# Fitting a Nanobody to a DUF5678 Protein

A surface that mixes greasy side chains, exposed backbone and charges of both signs asks a binder to satisfy several kinds of chemistry at once. The helices, strands and loops of a DUF5678 domain-containing protein from Oscillatoriales posed this problem for a nanobody. All structures and outcomes described here were computed rather than measured.

Target sequence: MINTSETHFNPRLGKVFPGREPNPEEIEKVEAEMQALMKRCDEIFEAAKPKLIDDYYDWYMVIEPESGDYFIDKDDKVAIQKAREKHQDTWCAVYGINETGACCRV

Starting nanobody: EVQLVESGGGVVQPGGSLRLSCAASGSSVSINIMAWYRQAPGKQRELVALILRSGSTKSADSVKGRFTISRVNAKDTVYLQMNSLRPEDTALYYCYMLRAVGRLLVQYWGQGTLVTVSS

The two are predicted to dock like this:
């Protein structure tokens, strides 16, 4: 289940429905930040994968890149909840525990 | 539910052209980072090109000047125009979407479409 705190819509990251579009410079800055965060998360994922993939194949992993913490569960909503209990307002990324990290329906 | 469906792959001679399509549903191509990745046999998956929400694009050095990513927001479709194809471009090509929901980043992948460049 996606977190009900979706009511804290961040207009720089995306919109739930049509509205005023952020200017191009704001969009590019946010998107550059997203790319950097995903690169860090990819590094954390690749480091953790050998320890987890045999036992937890196709489980979900939620990574908090600033801390390097990760949280796993077979249910994506539970993994997200575990991450949010410790990291309420920071960036997180969702991965599938498989060869590529490909995910999923959140 | 976000889904990405690639099409347009096939067999082509060196120097030829192909246009790949990625139809998105469940979220708009205009509000997400969209990209093409590829994976050749025996190699790791690599970024080919990306298009930002602003419309800005970035391409891998190996395809720069030959491949162009674009999108048509009204169709929720992203394209990869592939020109001057070489045998080393042979790979399974994947559509990719990076979506942010609040401060949660979620990545989505298509099933892939095969491009074979051979004489």

Residues are numbered sequentially along each chain, not by an antibody convention. Initially, the nanobody's third binding loop, CDR3, paired with the target strand at Cys92 and Val94, while CDR1 and CDR2 met the helix carrying target Glu31. Each variant was compared with the parent sequence, meaning the best design so far, and only an improvement replaced it.

## 1. Ser54Asp

In the Ser54Asp variant, predicted recognition of the target was poorer. This CDR2 serine had grazed target Pro24, Ile27, Glu28 and Glu31, whereas aspartate brushed only Ile27. A negative charge probably sat badly near the glutamates.

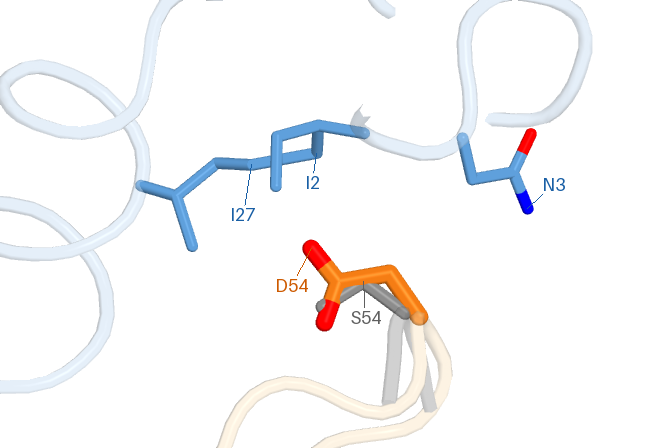
Ser54Asp near target Ile27, with the old binder overlaid on the new pose, the old side chain gray, the new orange and target residues blue. In every panel, a dashed line is a polar contact in that particular model; only those that persist from model to model count as bonds in the text.

## 2. Leu105Trp

Where Leu105Trp was made, modelled affinity slipped. The CDR3 leucine had nestled among target Met34, Met38, Trp91 and Ala93. Tryptophan kept these partners and reached Leu37, but binder Ile33 and Gln107 lost contacts, suggesting that its bulk disturbed the fit elsewhere.

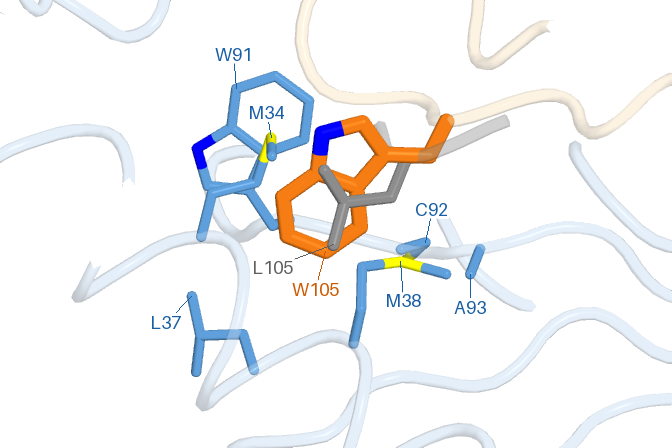
Leu105Trp among target Met34, Leu37, Met38 and Trp91.

## 3. Arg103Gly

Arg103Gly rendered the binder less sticky toward the target in the prediction. The CDR3 arginine had lain against target Thr90 and Trp91 and hydrogen-bonded with Arg84 and Asp89. Glycine retained only the backbone pairing with Cys92, and the pose shifted, implying that the side chain helped seat the loop.

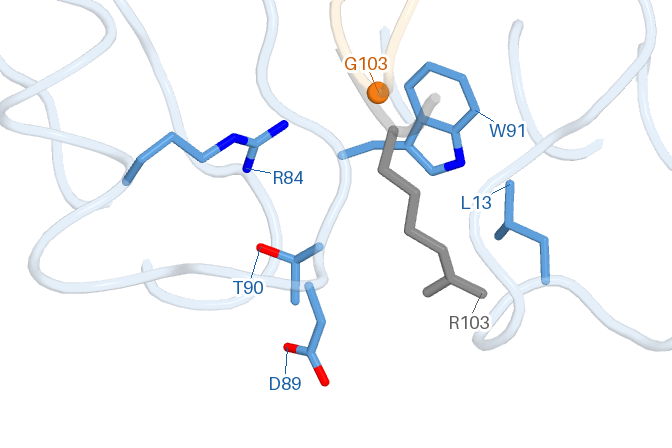
Arg103Gly beside target Arg84, Asp89, Thr90 and Trp91.

## 4. Leu105Phe

With Leu105Phe, interaction with the target was predicted to be disfavoured. Like tryptophan, phenylalanine preserved leucine's contacts and added target Leu37, while binder Gln107 lost its hydrogen bond to target Gly101. An aromatic ring seemed to suit this hydrophobic patch less well than leucine.

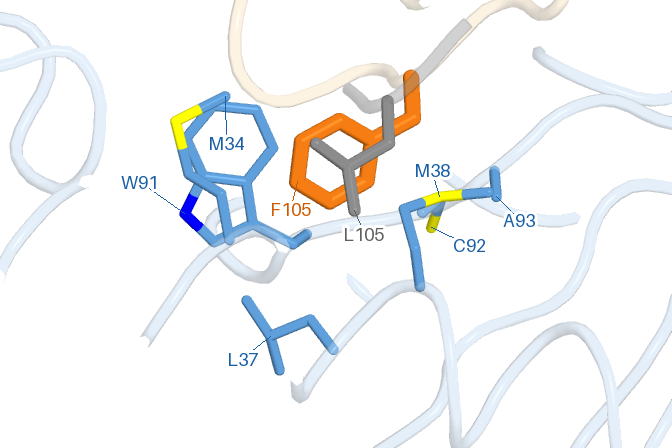
Leu105Phe among target Met34, Leu37, Met38 and Trp91.

## 5. Leu105Thr

The Leu105Thr form was expected to grip the target about as tightly as the parent sequence. The pose differed, however: the small, polar threonine left the methionines, touched target Phe17 and Trp91, and paired its backbone with Thr90 and Cys92. The tie therefore said little about threonine in the original site, and leucine stayed.

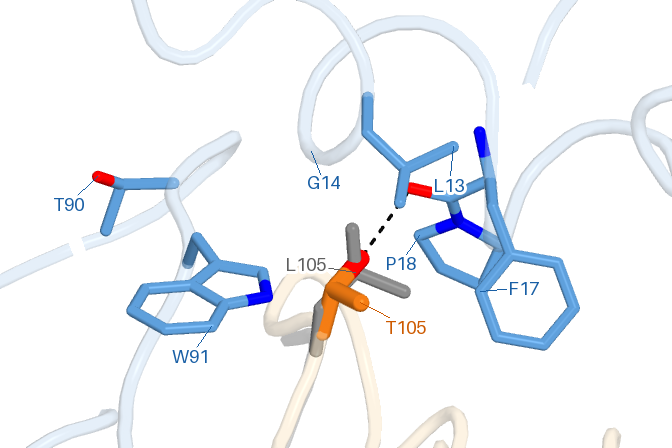
Leu105Thr near target Phe17, Thr90 and Trp91, with the old binder overlaid on the new pose.

## 6. Ser56Asp

In the Ser56Asp variant, computed recognition was poorer. The CDR2 serine had hydrogen-bonded to target Glu28. Aspartate instead placed one carboxylate beside another, presumably exchanging attraction for repulsion.

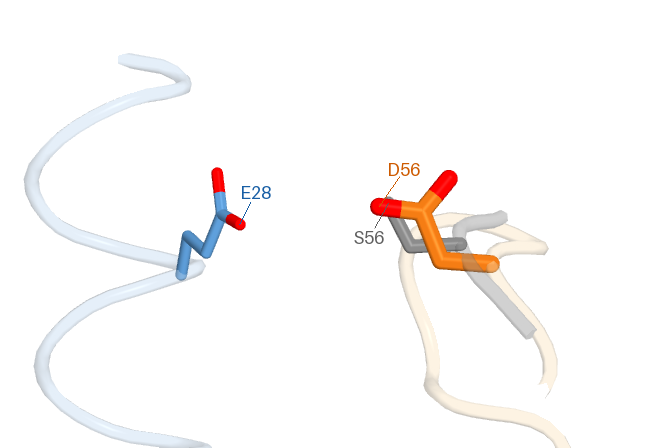
Ser56Asp beside target Glu28.

## 7. Leu104Gly

Where Leu104Gly was made, predicted affinity fell steeply. This CDR3 leucine had covered target Ile80, Cys92 and Val94, and without it no reliable binding arrangement emerged. Lost hydrophobic burial and a more flexible backbone may both have contributed.

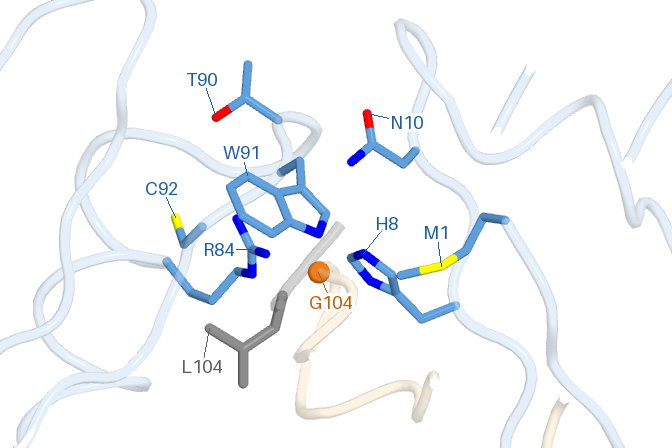
Leu104Gly with target Arg84, Thr90, Trp91 and Cys92.

## 8. Ser54Pro

Ser54Pro made the modelled binder less sticky. In a different pose, proline met target Asp89, having left the helix that serine had skimmed. Its ring restricts the backbone and may have been incompatible with the original seating of CDR2.

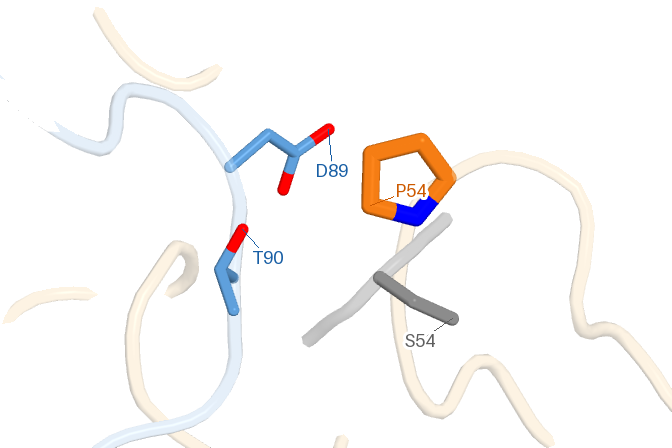
Ser54Pro near target Asp89 and Thr90, with the old binder overlaid on the new pose.

## 9. Ser54Thr

With Ser54Thr, the predicted interaction was favoured. Where serine had made only glancing contact, threonine settled against target Pro24, Ile27 and Glu28 and hydrogen-bonded to Glu28. Keeping a hydroxyl while adding a methyl group apparently suited this partly greasy, partly acidic spot. The mutation entered the parent sequence.

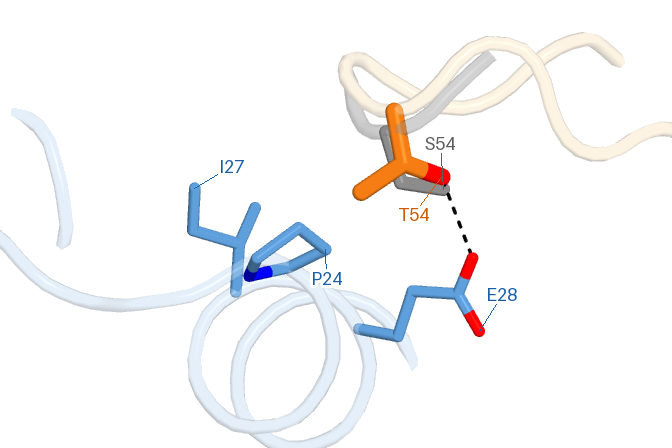
Ser54Thr beside target Pro24, Ile27 and Glu28.

## 10. Val101Pro+Gly102Arg+Leu105Met

The Val101Pro+Gly102Arg+Leu105Met form was computed to grip about as tightly as the parent sequence. Flexible, nonpolar methionine reproduced leucine's contacts. Proline gave up a faint contact with target Pro11, and the backbone at binder position 102 exchanged a hydrogen bond to Pro11 for one to target Arg84. These CDR3 mutations may have been neutral or offsetting, and none was kept.

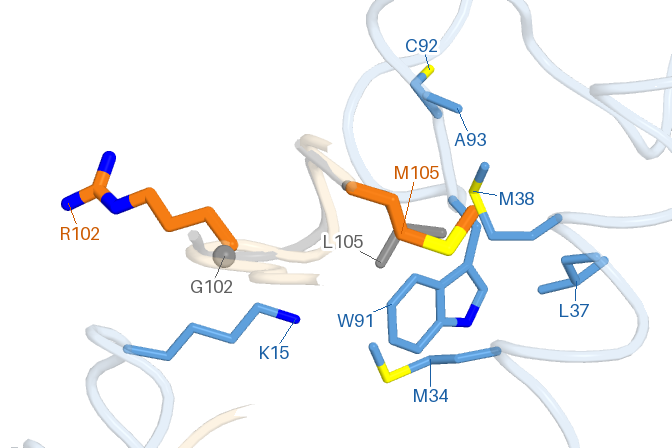
Leu105Met and Gly102Arg with target Lys15, Met34, Met38 and Trp91.

## 11. Arg103Val

In the Arg103Val variant, modelled recognition was poorer. Valine still touched target Thr90 and Trp91 and paired with Cys92, but lost the hydrogen bonds to Gly14, Arg84 and Asp89. Nonpolar contact alone seemed unable to replace arginine's reach and polar tip.

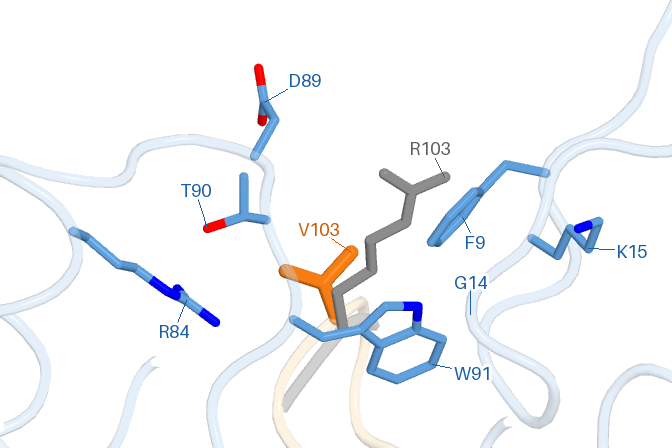
Arg103Val among target Gly14, Arg84, Asp89, Thr90 and Trp91.

## 12. Lys58Glu+Arg103Ala+Val106Leu

Where Lys58Glu+Arg103Ala+Val106Leu was introduced, expected affinity dropped. CDR2 position 58 remained at the fringe of target Gln35, and the new CDR3 leucine added contact with target Val94. Alanine kept its backbone bonds and contact with target Trp91 but lost Gly14, Asp89 and Thr90. Shortening the arginine was a plausible cause, although this variant did not isolate it.

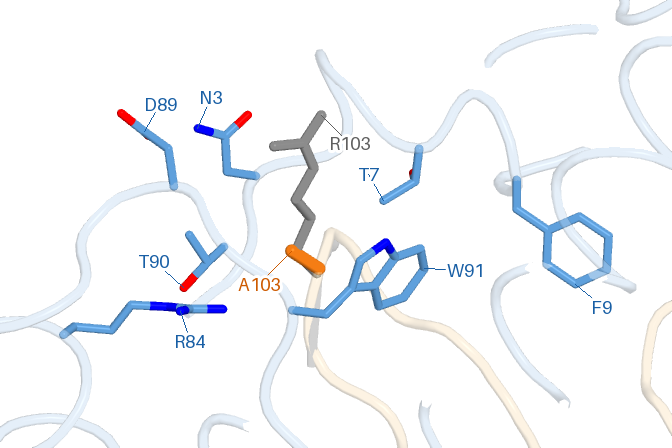
Arg103Ala beside target Arg84, Asp89, Thr90 and Trp91.

## 13. Ile31Glu+Val101Glu+Gln107Arg

Ile31Glu+Val101Glu+Gln107Arg rendered the binder stickier in the prediction. In CDR1, glutamate formed a salt bridge with target Arg12, which isoleucine had scarcely reached. In CDR3, Arg107 traded glutamine's hydrogen bond to target Gly101 for contact with Met38 and a salt bridge to Asp42. Binder position 101 still only grazed target Pro11. Complementary charges probably helped, but no single mutation could be credited. All three joined the parent sequence.

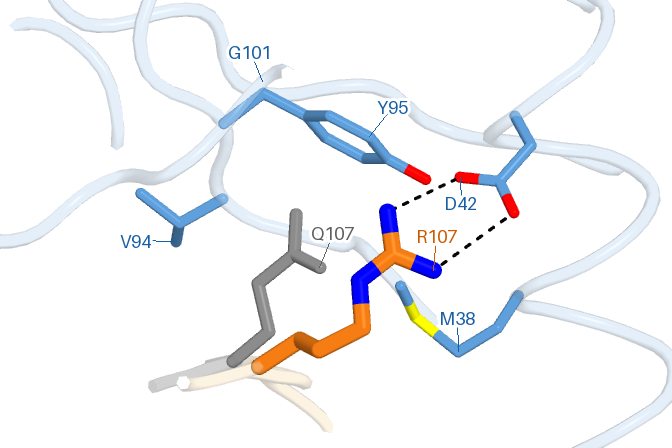
Gln107Arg with target Met38, Asp42 and Gly101.

## 14. Leu104Tyr

With Leu104Tyr, the computed interaction was strongly disfavoured. Tyrosine met target Ile80, Cys92 and Val94 just as leucine had, while binder Arg53, Ala100 and Arg103 lost contacts. The larger, more polar ring may have fitted poorly, but the contacts did not explain so large a penalty.

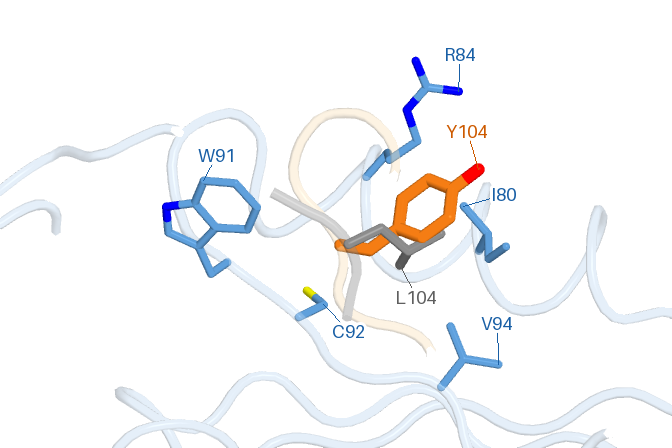
Leu104Tyr against target Ile80, Cys92 and Val94.

## 15. Leu52Phe+Leu98Lys+Arg103Ser

The Leu52Phe+Leu98Lys+Arg103Ser form was predicted to grip far less tightly, and its placement became uncertain. In the parent sequence, CDR2 Leu52 had rested against target Glu28 and Glu31, and CDR3 Leu98 against target Met34 and Met38. Enlarging the first, charging the second or shortening Arg103 could each have done harm.

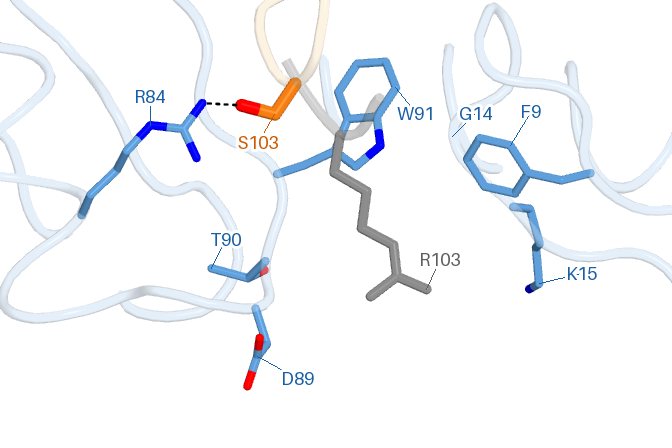
Arg103Ser with target Phe9, Gly14, Asp89 and Trp91.

## 16. Glu31Asp+Arg53Asp+Thr54Phe

In the Glu31Asp+Arg53Asp+Thr54Phe variant, predicted recognition was far poorer. Binder position 31 lost its salt bridge to target Arg12, and CDR2 position 53 lost its bridge to target Glu31. The pose shifted, with phenylalanine meeting target Glu21 and Pro22 instead of threonine's partners. Added acid and bulk beside the acidic helix may jointly have displaced CDR2.

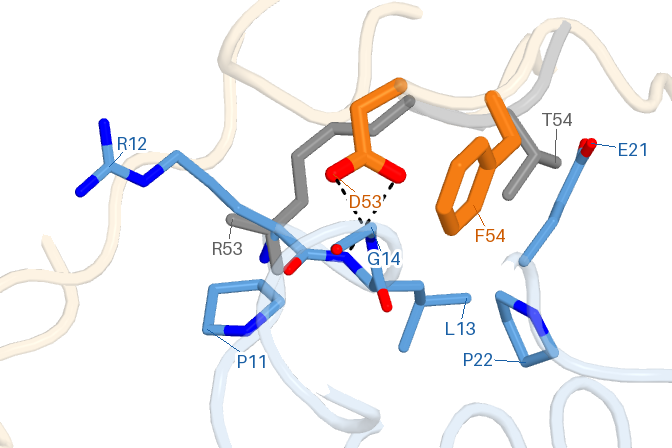
Thr54Phe and Arg53Asp near target Pro11, Arg12, Glu21 and Pro22, with the old binder overlaid on the new pose.

## 17. Arg53Ser

Where Arg53Ser was made, modelled affinity climbed. Serine gave up arginine's salt bridge to target Glu31 and hydrogen bond to Arg12, but bonded to that glutamate through both side chain and backbone. The binder's own Glu31 gained contacts with target Asn10 and Pro11, and binder Ile33 reached target Met34. The smaller residue perhaps let CDR1 settle closer, and it was kept.

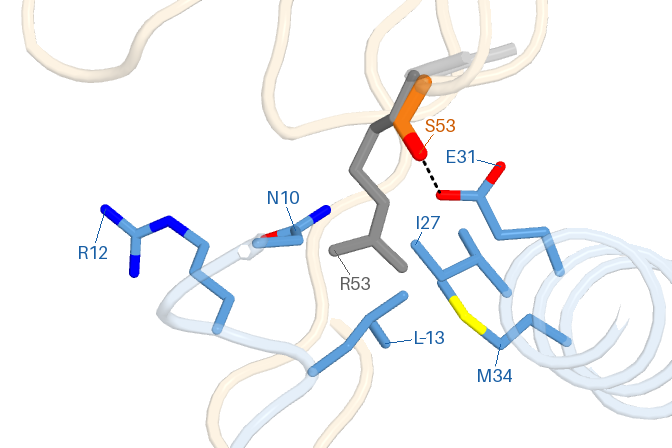
Arg53Ser with target Asn10, Arg12, Glu31 and Met34.

## The resulting design

The best design combined Ile31Glu+Arg53Ser+Ser54Thr+Val101Glu+Gln107Arg and was predicted to bind far better than the starting nanobody. In its confidently modelled interface, binder Glu101 also formed a salt bridge with target Arg12.

Final sequence: EVQLVESGGGVVQPGGSLRLSCAASGSSVSENIMAWYRQAPGKQRELVALILSTGSTKSADSVKGRFTISRVNAKDTVYLQMNSLRPEDTALYYCYMLRAEGRLLVRYWGQGTLVTVSS

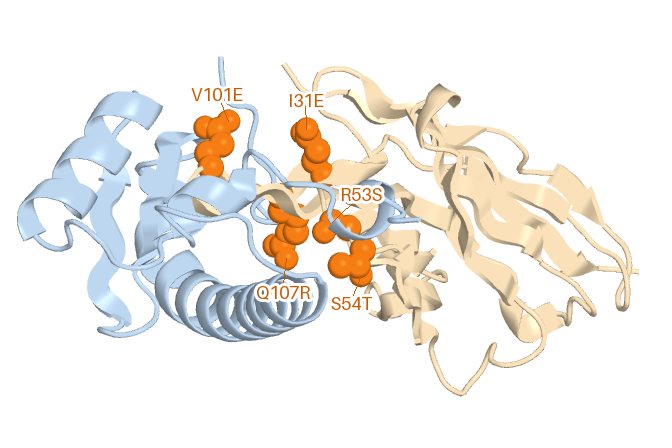
The final complex, with the target pale blue, the binder pale orange and side chains that differ from the start as orange spheres.

## What the target wants from a binder

The predictions favoured a CDR3 paired with the target strand and flanked by aliphatic side chains: binder Leu104 over target Ile80, Cys92 and Val94, and binder Leu98 and Leu105 against target Met34 and Met38. Binder position 103 did best with long, hydrogen-bonding arginine.

Around this core, they favoured small hydroxyl-bearing residues, binder Ser53, Thr54 and Ser56, facing the acidic helix. As a group, they also favoured binder glutamates at 31 and 101 near target Arg12 and an arginine at 107 near target Asp42.

The binder changes they discouraged were glycine or tyrosine at 104, aromatic rings at 105, short side chains at 103, aspartate at 54 or 56, and proline at 54.